# Side-chain replacements in a minibinder against an ABC transporter ATP-binding protein

The surface covered by the binder combined helices, loops and a little strand, with hydrophobic side chains lying among charged ones. It belonged to an ABC transporter ATP-binding protein from the TACK group, and the sequence used may represent one domain. The binder was a helical protein of 85 residues. All structures and changes in binding came from computation, not experiment.

Target sequence: MSAILELRSLSAFYDKAQVLFDVDMMVRRGELVAVLGRNGVGKTTLLKAIMGIEVTKTGKVFFDGHEITNLPTHRIASLGIAYVPDYTGLIPGIKVADNLRLAVGSKRLDLQLAKQVYPQIEELLERRADTLSGGERKIVAVIRALMMRPKLVLLDEPTEGVSPVIASKIYSMLADMKERGMSLLVVEQGTRFSQITQLADRALIMVNGRIVYEGSRDKVLSEIETVRSLIALG

Starting binder sequence: MEEFDLSPEGFIKLIKEFLKVQKELDEEGFTEEAIKKVYKKYGKKMLNVLKELREYFKKKGELNFDMAPAYDLIEILLEVFEKVE

This is the structural model for those sequences.
């Protein structure tokens, strides 16, 4: 019921170029929210603006009852936000297990939790991250975020470029993370509409740096042609 | 993209040195006593590794989102190591 993330009139700029225009939205505790739109509409910038990466912004960002608008990225992450970028962020010259260990800092690395969410992780732990396939890297990036024990996970097109089988596994992992009490904000291309709407509690549609539609799963399904039309506008 | 003070190979080398300490503390516990014991084992070389990594993470804001727990641990280790120094 209460919001874990709230954006109030958020605008974002790369130097002089405005990419987000007065975005208002929230993510509730334990909620999975999907933001859909075509490439280039501002989905990545939305996540970067929340994390304080690369962009300047106006408006306000609140997380877990605290204003985080002007905090540096590492402080935002330390409050309990994990970010899974469209690139995976794994350190290529070290083992998968070591990438996971770095994510926990002074806490114990809970490999049993990792195995519960993705049992095949056991086969990857001793491999160097640079030997993984693209799909394997996407999965490990999600597991790395899980190891941080976050309150909120931001995911940037976590299923882009992966097979349908891998995409299904990633969505199952996100569902499991939500069931464990995490809140999730997932940005995806419109081509993932059918899959993500089965998972998400609410869907938002972004066009030209603005949120132009918001609906619960039931509302989206009852207005499915309108939603598909908005996604196509891009 | 910002140009780094460290080469990618240099960063990985420092991270591997840090991981030795992190793995040992994972087994011993993250207490001040265990941290002091680790400092006696690895000495001033590890202090320098931690200082370089801290500066690297301060300069590379994007990398801090994945490495925030490691960064926080580096700060804790430096605080204890500098008391012993």
């Amino acid at each position: 019921m209460s919001a874990i993330l709230e954006l109030r009139s958020l605008s974002a700029f790369y130097d002089k170029a405005q990419v987000l225009f007065d975005v208002d939205m929230m993510v509730r505790r334990g909620e999975l929210v999907a933001v859909l739109g075509r490439n280039g509409v501002g989905k990545t910038t939305l996540l970067k603006a929340i994390m304080g990466i690369e962009v300047t912004k106006t408006g306000k960002v609140f997380f877990d009852g605290h204003e985080i608008t002007n905090l540096p990225t590492h402080r935002i992450a330390s409050l309990g936000i994990a970010y899974v970028p469209d690139y995976t962020g794994l350190i290529p010259g070290i083992k998968v297990a070591d990438n996971l260990r770095l994510a926990v800092g002074s806490k114990r690395l809970d490999l049993q939790l990792a195995k519960q969410v993705y049992p095949q992780i056991e086969e990857l732990l001793e491999r160097r991250a640079d030997t993984l396939s693209g799909g394997e890297r996407k999965i490990v990036a999600v597991i790395r975020a899980l190891m941080m024990r976050p309150k909120l996970v931001l995911l940037d097109e976590p299923t882009e470029g992966v097979s349908p089988v891998i995409a299904s596994k990633i969505y199952s992992m996100l569902a499991d993370m939500k069931e464990r009490g995490m809140s999730l904000l997932v940005v995806e291309q419109g081509t993932r509409f059918s899959q993500i709407t089965q998972l998400a509690d609410r869907a938002l549609i972004m066009v030209n740096g603005r949120i132009v539609y918001e609906g619960s799963r039931d509302k989206v399904l009852s207005e499915i042609e309108t939603v598909r039309s908005l996604i196509a506008l891009g | 993209m910002e140009e780094f003070d460290l080469s990618p190979e240099g960063f990985i080398k420092l991270i591997k040195e840090f991981l030795k300490v992190q793995k040992e503390l994972d087994e011993e516990g993250f207490t001040e006593e265990a941290i002091k014991k680790v400092y006696k084992k690895y000495g001033k070389k590890m202090l320098n590794v931690l200082k370089e990594l801290r500066e690297y993470f301060k300069k590379k804001g994007e990398l801090n989102f994945d490495m925030a727990p490691a960064y926080d641990l580096i700060e804790i280790l430096l605080e204890v190591f500098e008391k012993v120094e």

Binder helix 1 lay along target residues I91 to G105. Helices 4 and 5 and their connecting loop reached target I53, H74, Y83, R144 and L102 to S106. Each step was compared with the baseline, the best design up to that point. All replacements were in the binder.

## G61Q + F65M

With G61Q + F65M, computed binding was essentially unchanged. In helix 4, G61 had only grazed target T73, whereas glutamine packed on I53. M65 kept the phenylalanine's contacts with target I53 and Y83, exchanging P85 for M51 and T73. A flexible hydrophobic chain thus appeared able to stand in for the ring, at least alongside Q61. The starting design remained the baseline.

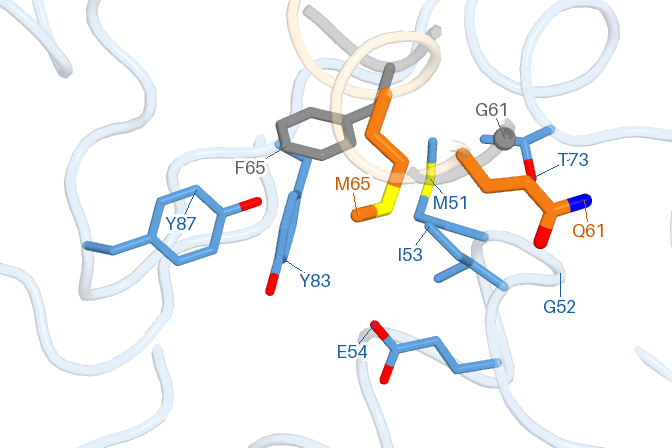
G61Q + F65M near target M51, I53, T73 and Y83, with old side chains in gray, new ones in orange and target residues in blue. Dashes in these pictures mark polar contacts in a single prediction; a bond that most other predictions lack is treated as absent in the text.

## G61P + I76R

The G61P + I76R variant ranked better and became the baseline. Like glycine, P61 merely brushed target T73, and position 76 in helix 5 had no steady target contact before or after. Binder A68 gained packing on target H74, and binder E62 no longer lay close to the like-charged target E54. Proline may have stiffened the backbone and eased that repulsion, but neither replacement was tested alone.

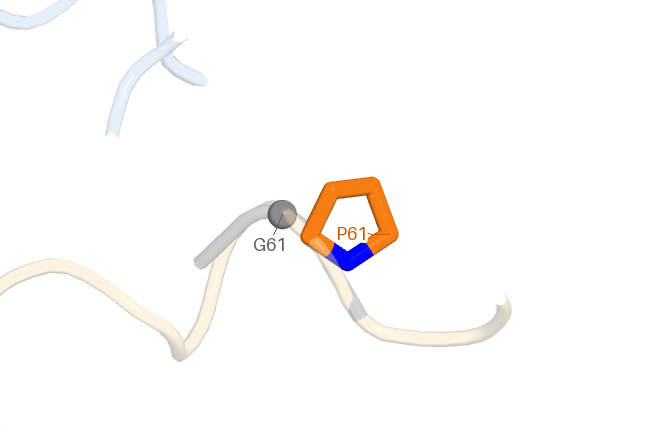
G61P, with no target residue near enough to be drawn.

## K16Y + F18M + P69D

Computed binding fell sharply with K16Y + F18M + P69D, and the variant was discarded. It could not be placed reliably on the target. In the baseline, K16 and F18 of helix 1 packed on target I94 and L102, while P69 of helix 5 lay against A103, V104 and M148. Putting a carboxylate in that nonpolar site was plausibly costly, although the other replacements may have contributed.

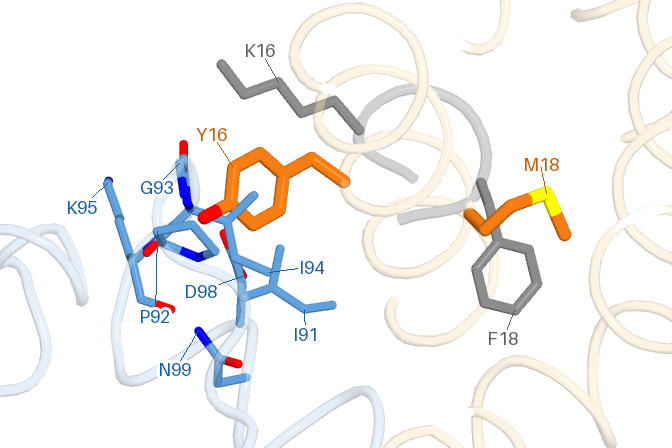
K16Y + F18M, superimposed on the baseline's pose, near target I91, I94 and D98.

## M67Q + P69V

M67Q + P69V was expected to be a much weaker binder and was not retained. No dependable binding arrangement emerged. The loop residue M67 had packed on target I91, a hydrophobic partner poorly suited to glutamine's amide. Valine kept position 69 nonpolar, but its branched shape may have fitted badly against target A103 and V104.

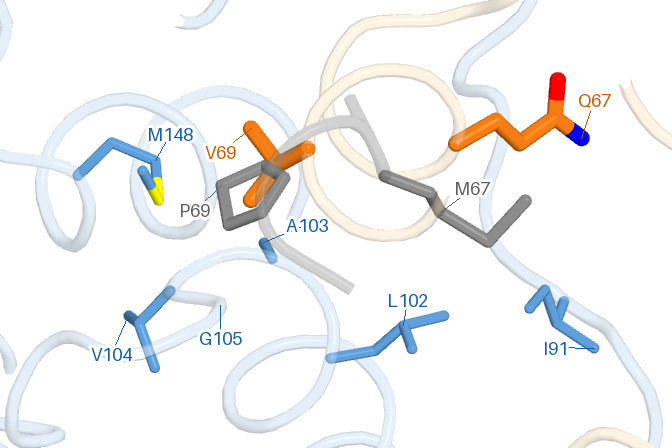
M67Q + P69V near target I91, A103, V104 and M148.

## L19K + Q22K

After L19K + Q22K, the design ranked far worse, leaving the baseline in place. Its position on the target was uncertain. In helix 1, L19 had packed on target D98 and L102, and Q22 had hydrogen-bonded to the backbone of R101 and G105. The lysines would replace a compact hydrophobe and an amide with positive charges near target R101, a likely source of repulsion.

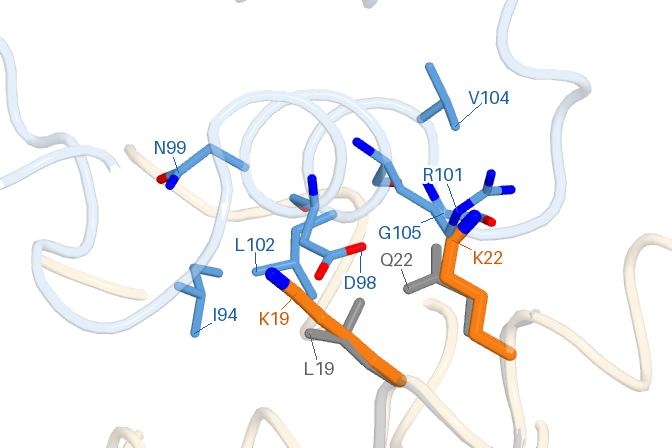
L19K + Q22K, overlaid on the baseline's pose, near target D98, R101, L102 and G105.

## F11M + L63K

The modelled interface deteriorated severely with F11M + L63K, which was set aside. No credible complex was obtained. F11 in helix 1 had rested on target I91, and methionine may have covered it less well. L63 in helix 4 had no steady target contact, so any harm from lysine there may have come through the binder's own fold.

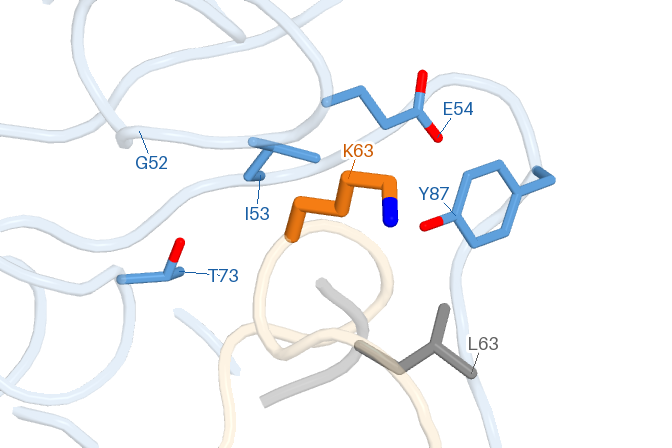
L63K, laid onto the baseline's pose, near target I53, E54 and Y87.

## K16P + Y71F

K16P + Y71F lowered computed binding greatly and was rejected. In helix 5, F71 packed on target H74 as tyrosine had. P16, however, lost the lysine's contact with target I94, and the salt bridge from binder K23 to target D98 disappeared, although binder I15 gained packing on L102. Proline lacks the backbone NH that a helix relies on, making distortion of helix 1 a reasonable explanation.

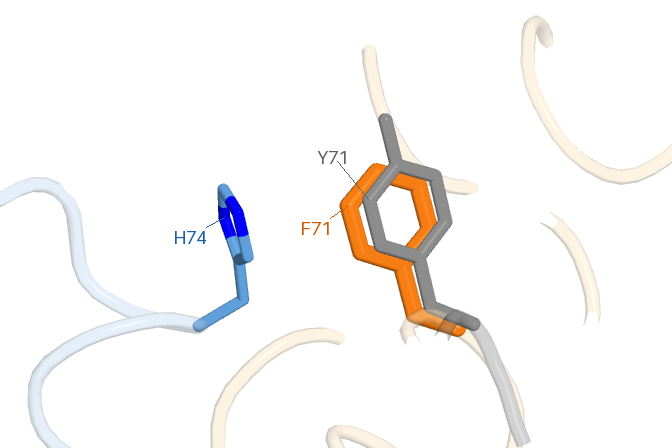
Y71F beside target H74.

## D26E + D66N

D26E + D66N was expected to be a stronger binder and was adopted as the baseline. In helix 1, the longer E26 preserved the salt bridge with target R101. In helix 4, N66 still packed on target R144 but gave up the aspartate's salt bridge. Binder K23 also came near the like-charged R101, and binder I12 left target G93. These contacts did not explain the gain, though they suggested that R144 did not require a charged partner.

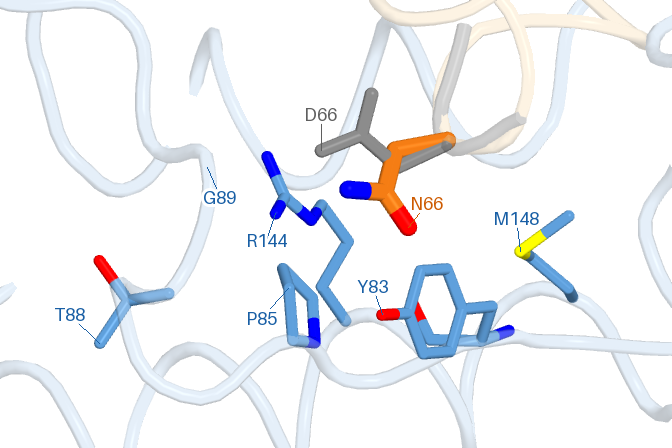
D66N near target Y83, P85, R144 and M148.

## Q22S + F30N + P69Y

The combination Q22S + F30N + P69Y ranked far below the baseline and was dropped. S22 lost the glutamine's hydrogen bonds to the target backbone, probably being too short, and loop residue N30 lost the phenylalanine's packing on target S106. Y69 touched target V104 and G105 but no longer A103 or M148. Binder L19, K23 and E26 all lost contacts with target R101, suggesting that this part of helix 1 had been displaced.

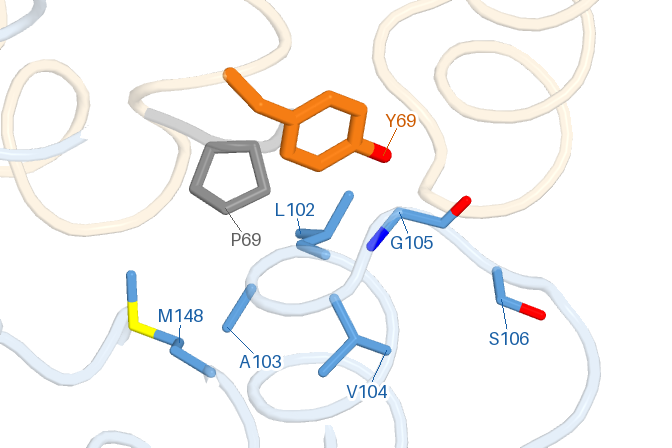
P69Y near target A103, V104, G105 and M148.

## L19S + E62Y + M67W

For L19S + E62Y + M67W, computed binding went down steeply, so the baseline stood. The binding geometry remained unresolved. Serine removed most of a side chain that had packed on target D98, R101 and L102, while tryptophan may have crowded the methionine's site against I91 and L102. E62 in helix 4 had only skimmed target Y87, leaving the tyrosine's role unclear.

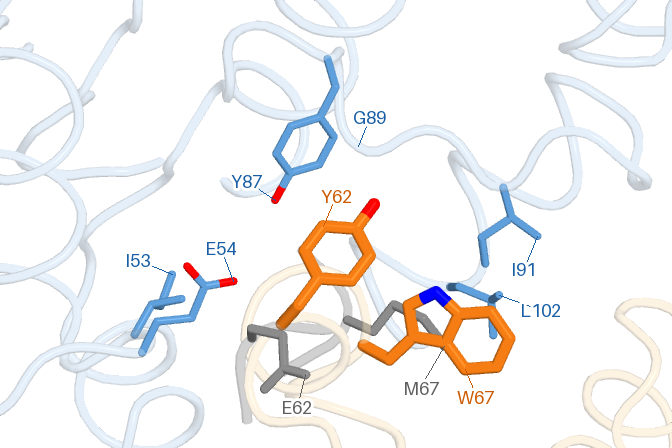
E62Y + M67W near target Y87, I91 and L102.

## L19M + F30L + A70L

L19M + F30L + A70L gave a much poorer modelled interface and was not carried forward. M19 kept target L102 but lost D98 and R101, and L30 no longer reached S106. In helix 5, L70 still packed on target L102 but lacked the backbone hydrogen bond that A70 had made to it. Binder F18 also lost L102, and K23 its salt bridge with D98. All three replacements were hydrophobic, so shape and size seemed to matter too.

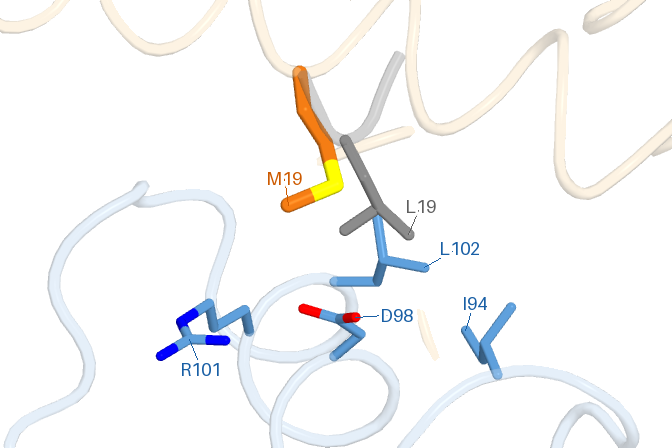
L19M near target I94, D98, R101 and L102.

## L19G + Y71F + L73F

A far weaker binder was predicted for L19G + Y71F + L73F, and the baseline was kept. The variant had no trustworthy placement. Glycine removed the packing side chain at position 19 and probably destabilized helix 1. In helix 5, Y71 had contacted target H74 and L73 had contacted G105, but the effects of the two phenylalanines could not be separated from that of the glycine.

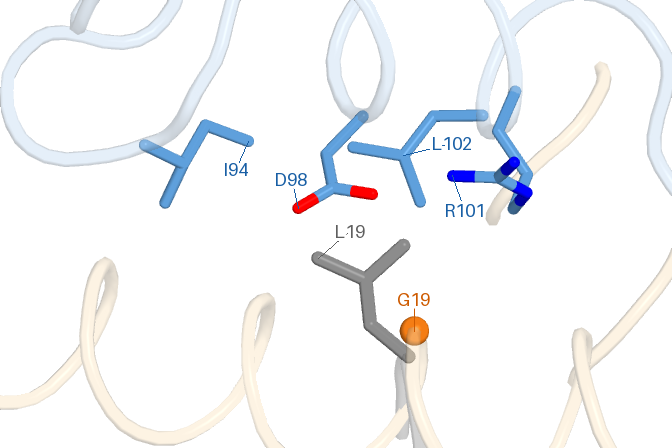
L19G, superimposed on the baseline's pose, near target D98, R101 and L102.

## L19R + K23Y + F65L

With L19R + K23Y + F65L, the ranking worsened greatly, and nothing was retained. R19 formed a salt bridge with target D98 and kept L102 but lost R101. Y23 abandoned D98 and R101 for K107, while L65 exchanged target P85 for M51, keeping I53, T73 and Y83. Binder E26 gained a hydrogen bond to target S106, but K16 lost I94, F18 lost L102 and Q22 lost its bond to the R101 backbone. The new polar contacts apparently could not offset a rearranged helix 1.

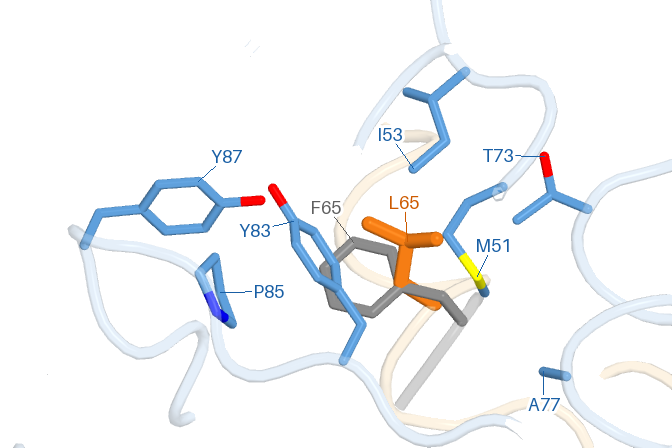
F65L near target M51, I53, T73, Y83 and P85.

## L19G + F65S

Computed binding dropped heavily under L19G + F65S, which was also discarded. G19 lost the leucine's packing and only grazed target K107, and the salt bridge from binder K23 to target D98 was gone. S65 retained target Y83 but lost I53, T73 and P85. Shrinking both side chains probably left hydrophobic surface uncovered in separate parts of the site.

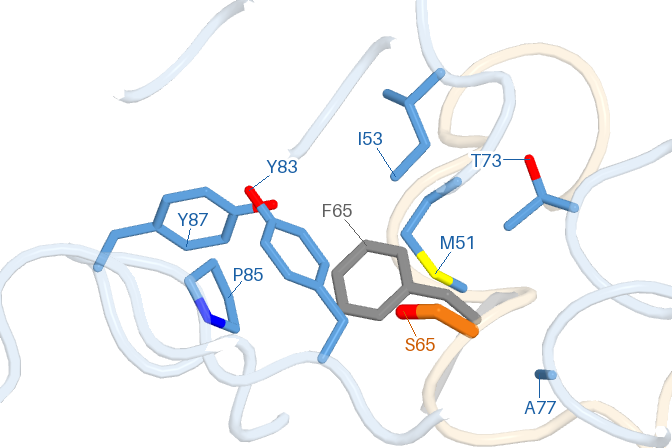
F65S near target I53, T73, Y83 and P85.

## I12L + Y56H + P69G

The modelled interface improved with I12L + Y56H + P69G, and this variant became the baseline. G69 exchanged the proline's packing for a backbone-to-backbone hydrogen bond with target A103. Glycine offers an NH that proline lacks and, unlike the aspartate, valine and tyrosine tried earlier, has no side chain to obstruct a close approach. In helix 1, position 12 moved from target P92 to G93, while position 56 in helix 3 still had no steady target contact. Binder L19 gained target I94, and E62 packed on Y87. The new bond was a plausible, though not isolated, cause.

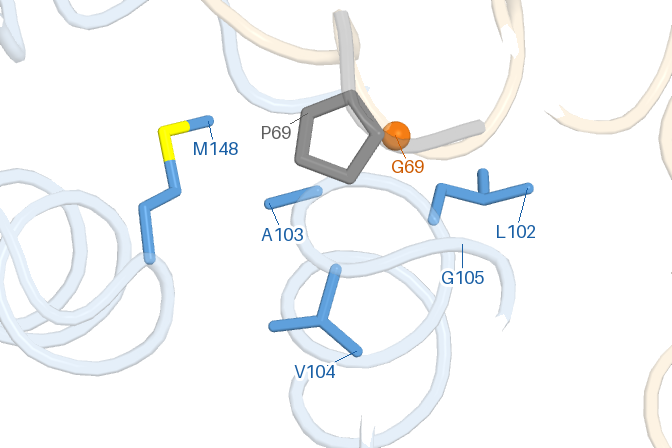
P69G near target L102, A103, V104 and M148.

## M67L + Y71L

M67L + Y71L ranked about level with the baseline and did not displace it. L67 packed on target I91 and L102 just as methionine had, and L71 maintained the contact with H74. Both sites seemed to accept a medium-sized hydrophobe, with no evident need for sulfur at 67 or a ring at 71.

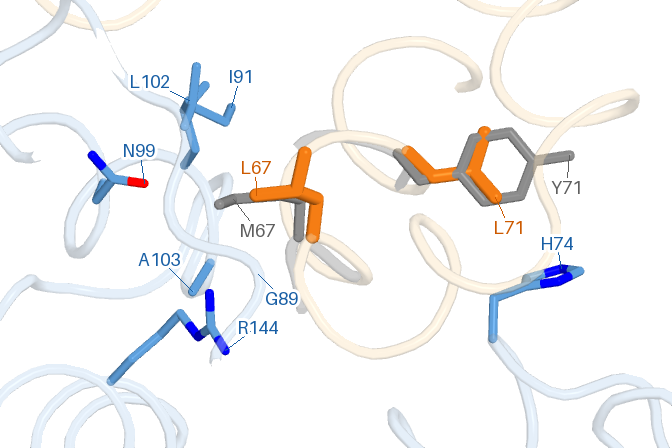
M67L + Y71L near target H74, I91 and L102.

## K16N + K23W + D72Q

K16N + K23W + D72Q was expected to bind far more weakly and was rejected. N16 scarcely reached target I94, and W23 traded the salt bridge with D98 and packing on R101 for contact with K107. Position 72 in helix 5 remained marginal near target S78. Binder L19 lost I94 and R101, and Q22 lost its bond to the R101 backbone. As with tyrosine, an aromatic residue at 23 accompanied an apparent shift of helix 1.

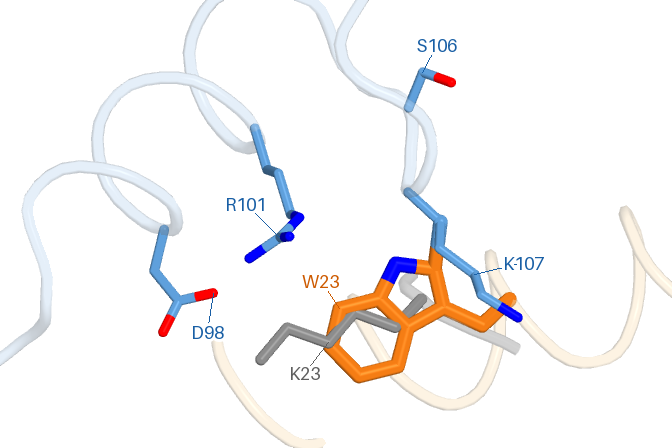
K23W near target D98, R101, S106 and K107.

## The resulting design

The best design carried I12L + D26E + Y56H + G61P + D66N + P69G + I76R. It ranked far better than the starting binder, and its interface was predicted with confidence.

Final binder sequence: MEEFDLSPEGFLKLIKEFLKVQKELEEEGFTEEAIKKVYKKYGKKMLNVLKELREHFKKKPELNFNMAGAYDLIERLLEVFEKVE

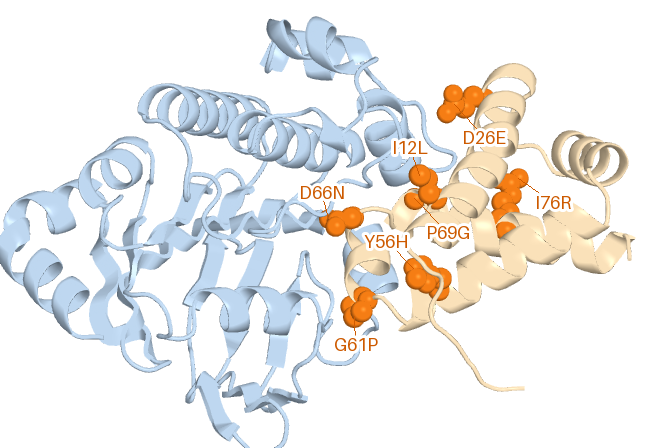
The whole final complex, with the target in pale blue, the binder in pale orange and side chains differing from the start as orange spheres.

## What the predictions favored

The predictions favored hydrophobic cover of target I91 and L102 by binder F11, I15, F18, L19 and methionine or leucine at 67. Every variant that replaced L19 ranked far worse, although each carried other replacements too. Along the same helix, the preferred arrangement had K16 against target I94, Q22 bonded to the backbone of R101 and G105, K23 paired with D98, and glutamate at 26 paired with R101. Loop residue F30 covered target S106.

Small residues were favored at binder positions 69 and 70, where glycine and alanine hydrogen-bonded backbone to backbone with target A103 and L102. A large hydrophobe at 65, phenylalanine or possibly methionine, suited target I53 and Y83. Neutral N66 sufficed against target R144, and tyrosine or leucine at 71 served against H74.

With the caution that replacements were always tested in groups, the predictions argued against proline at 16, aromatic residues at 23, loss of the amide at 22, polar or very bulky residues at 67, and side chains that crowd the target backbone at 69 and 70.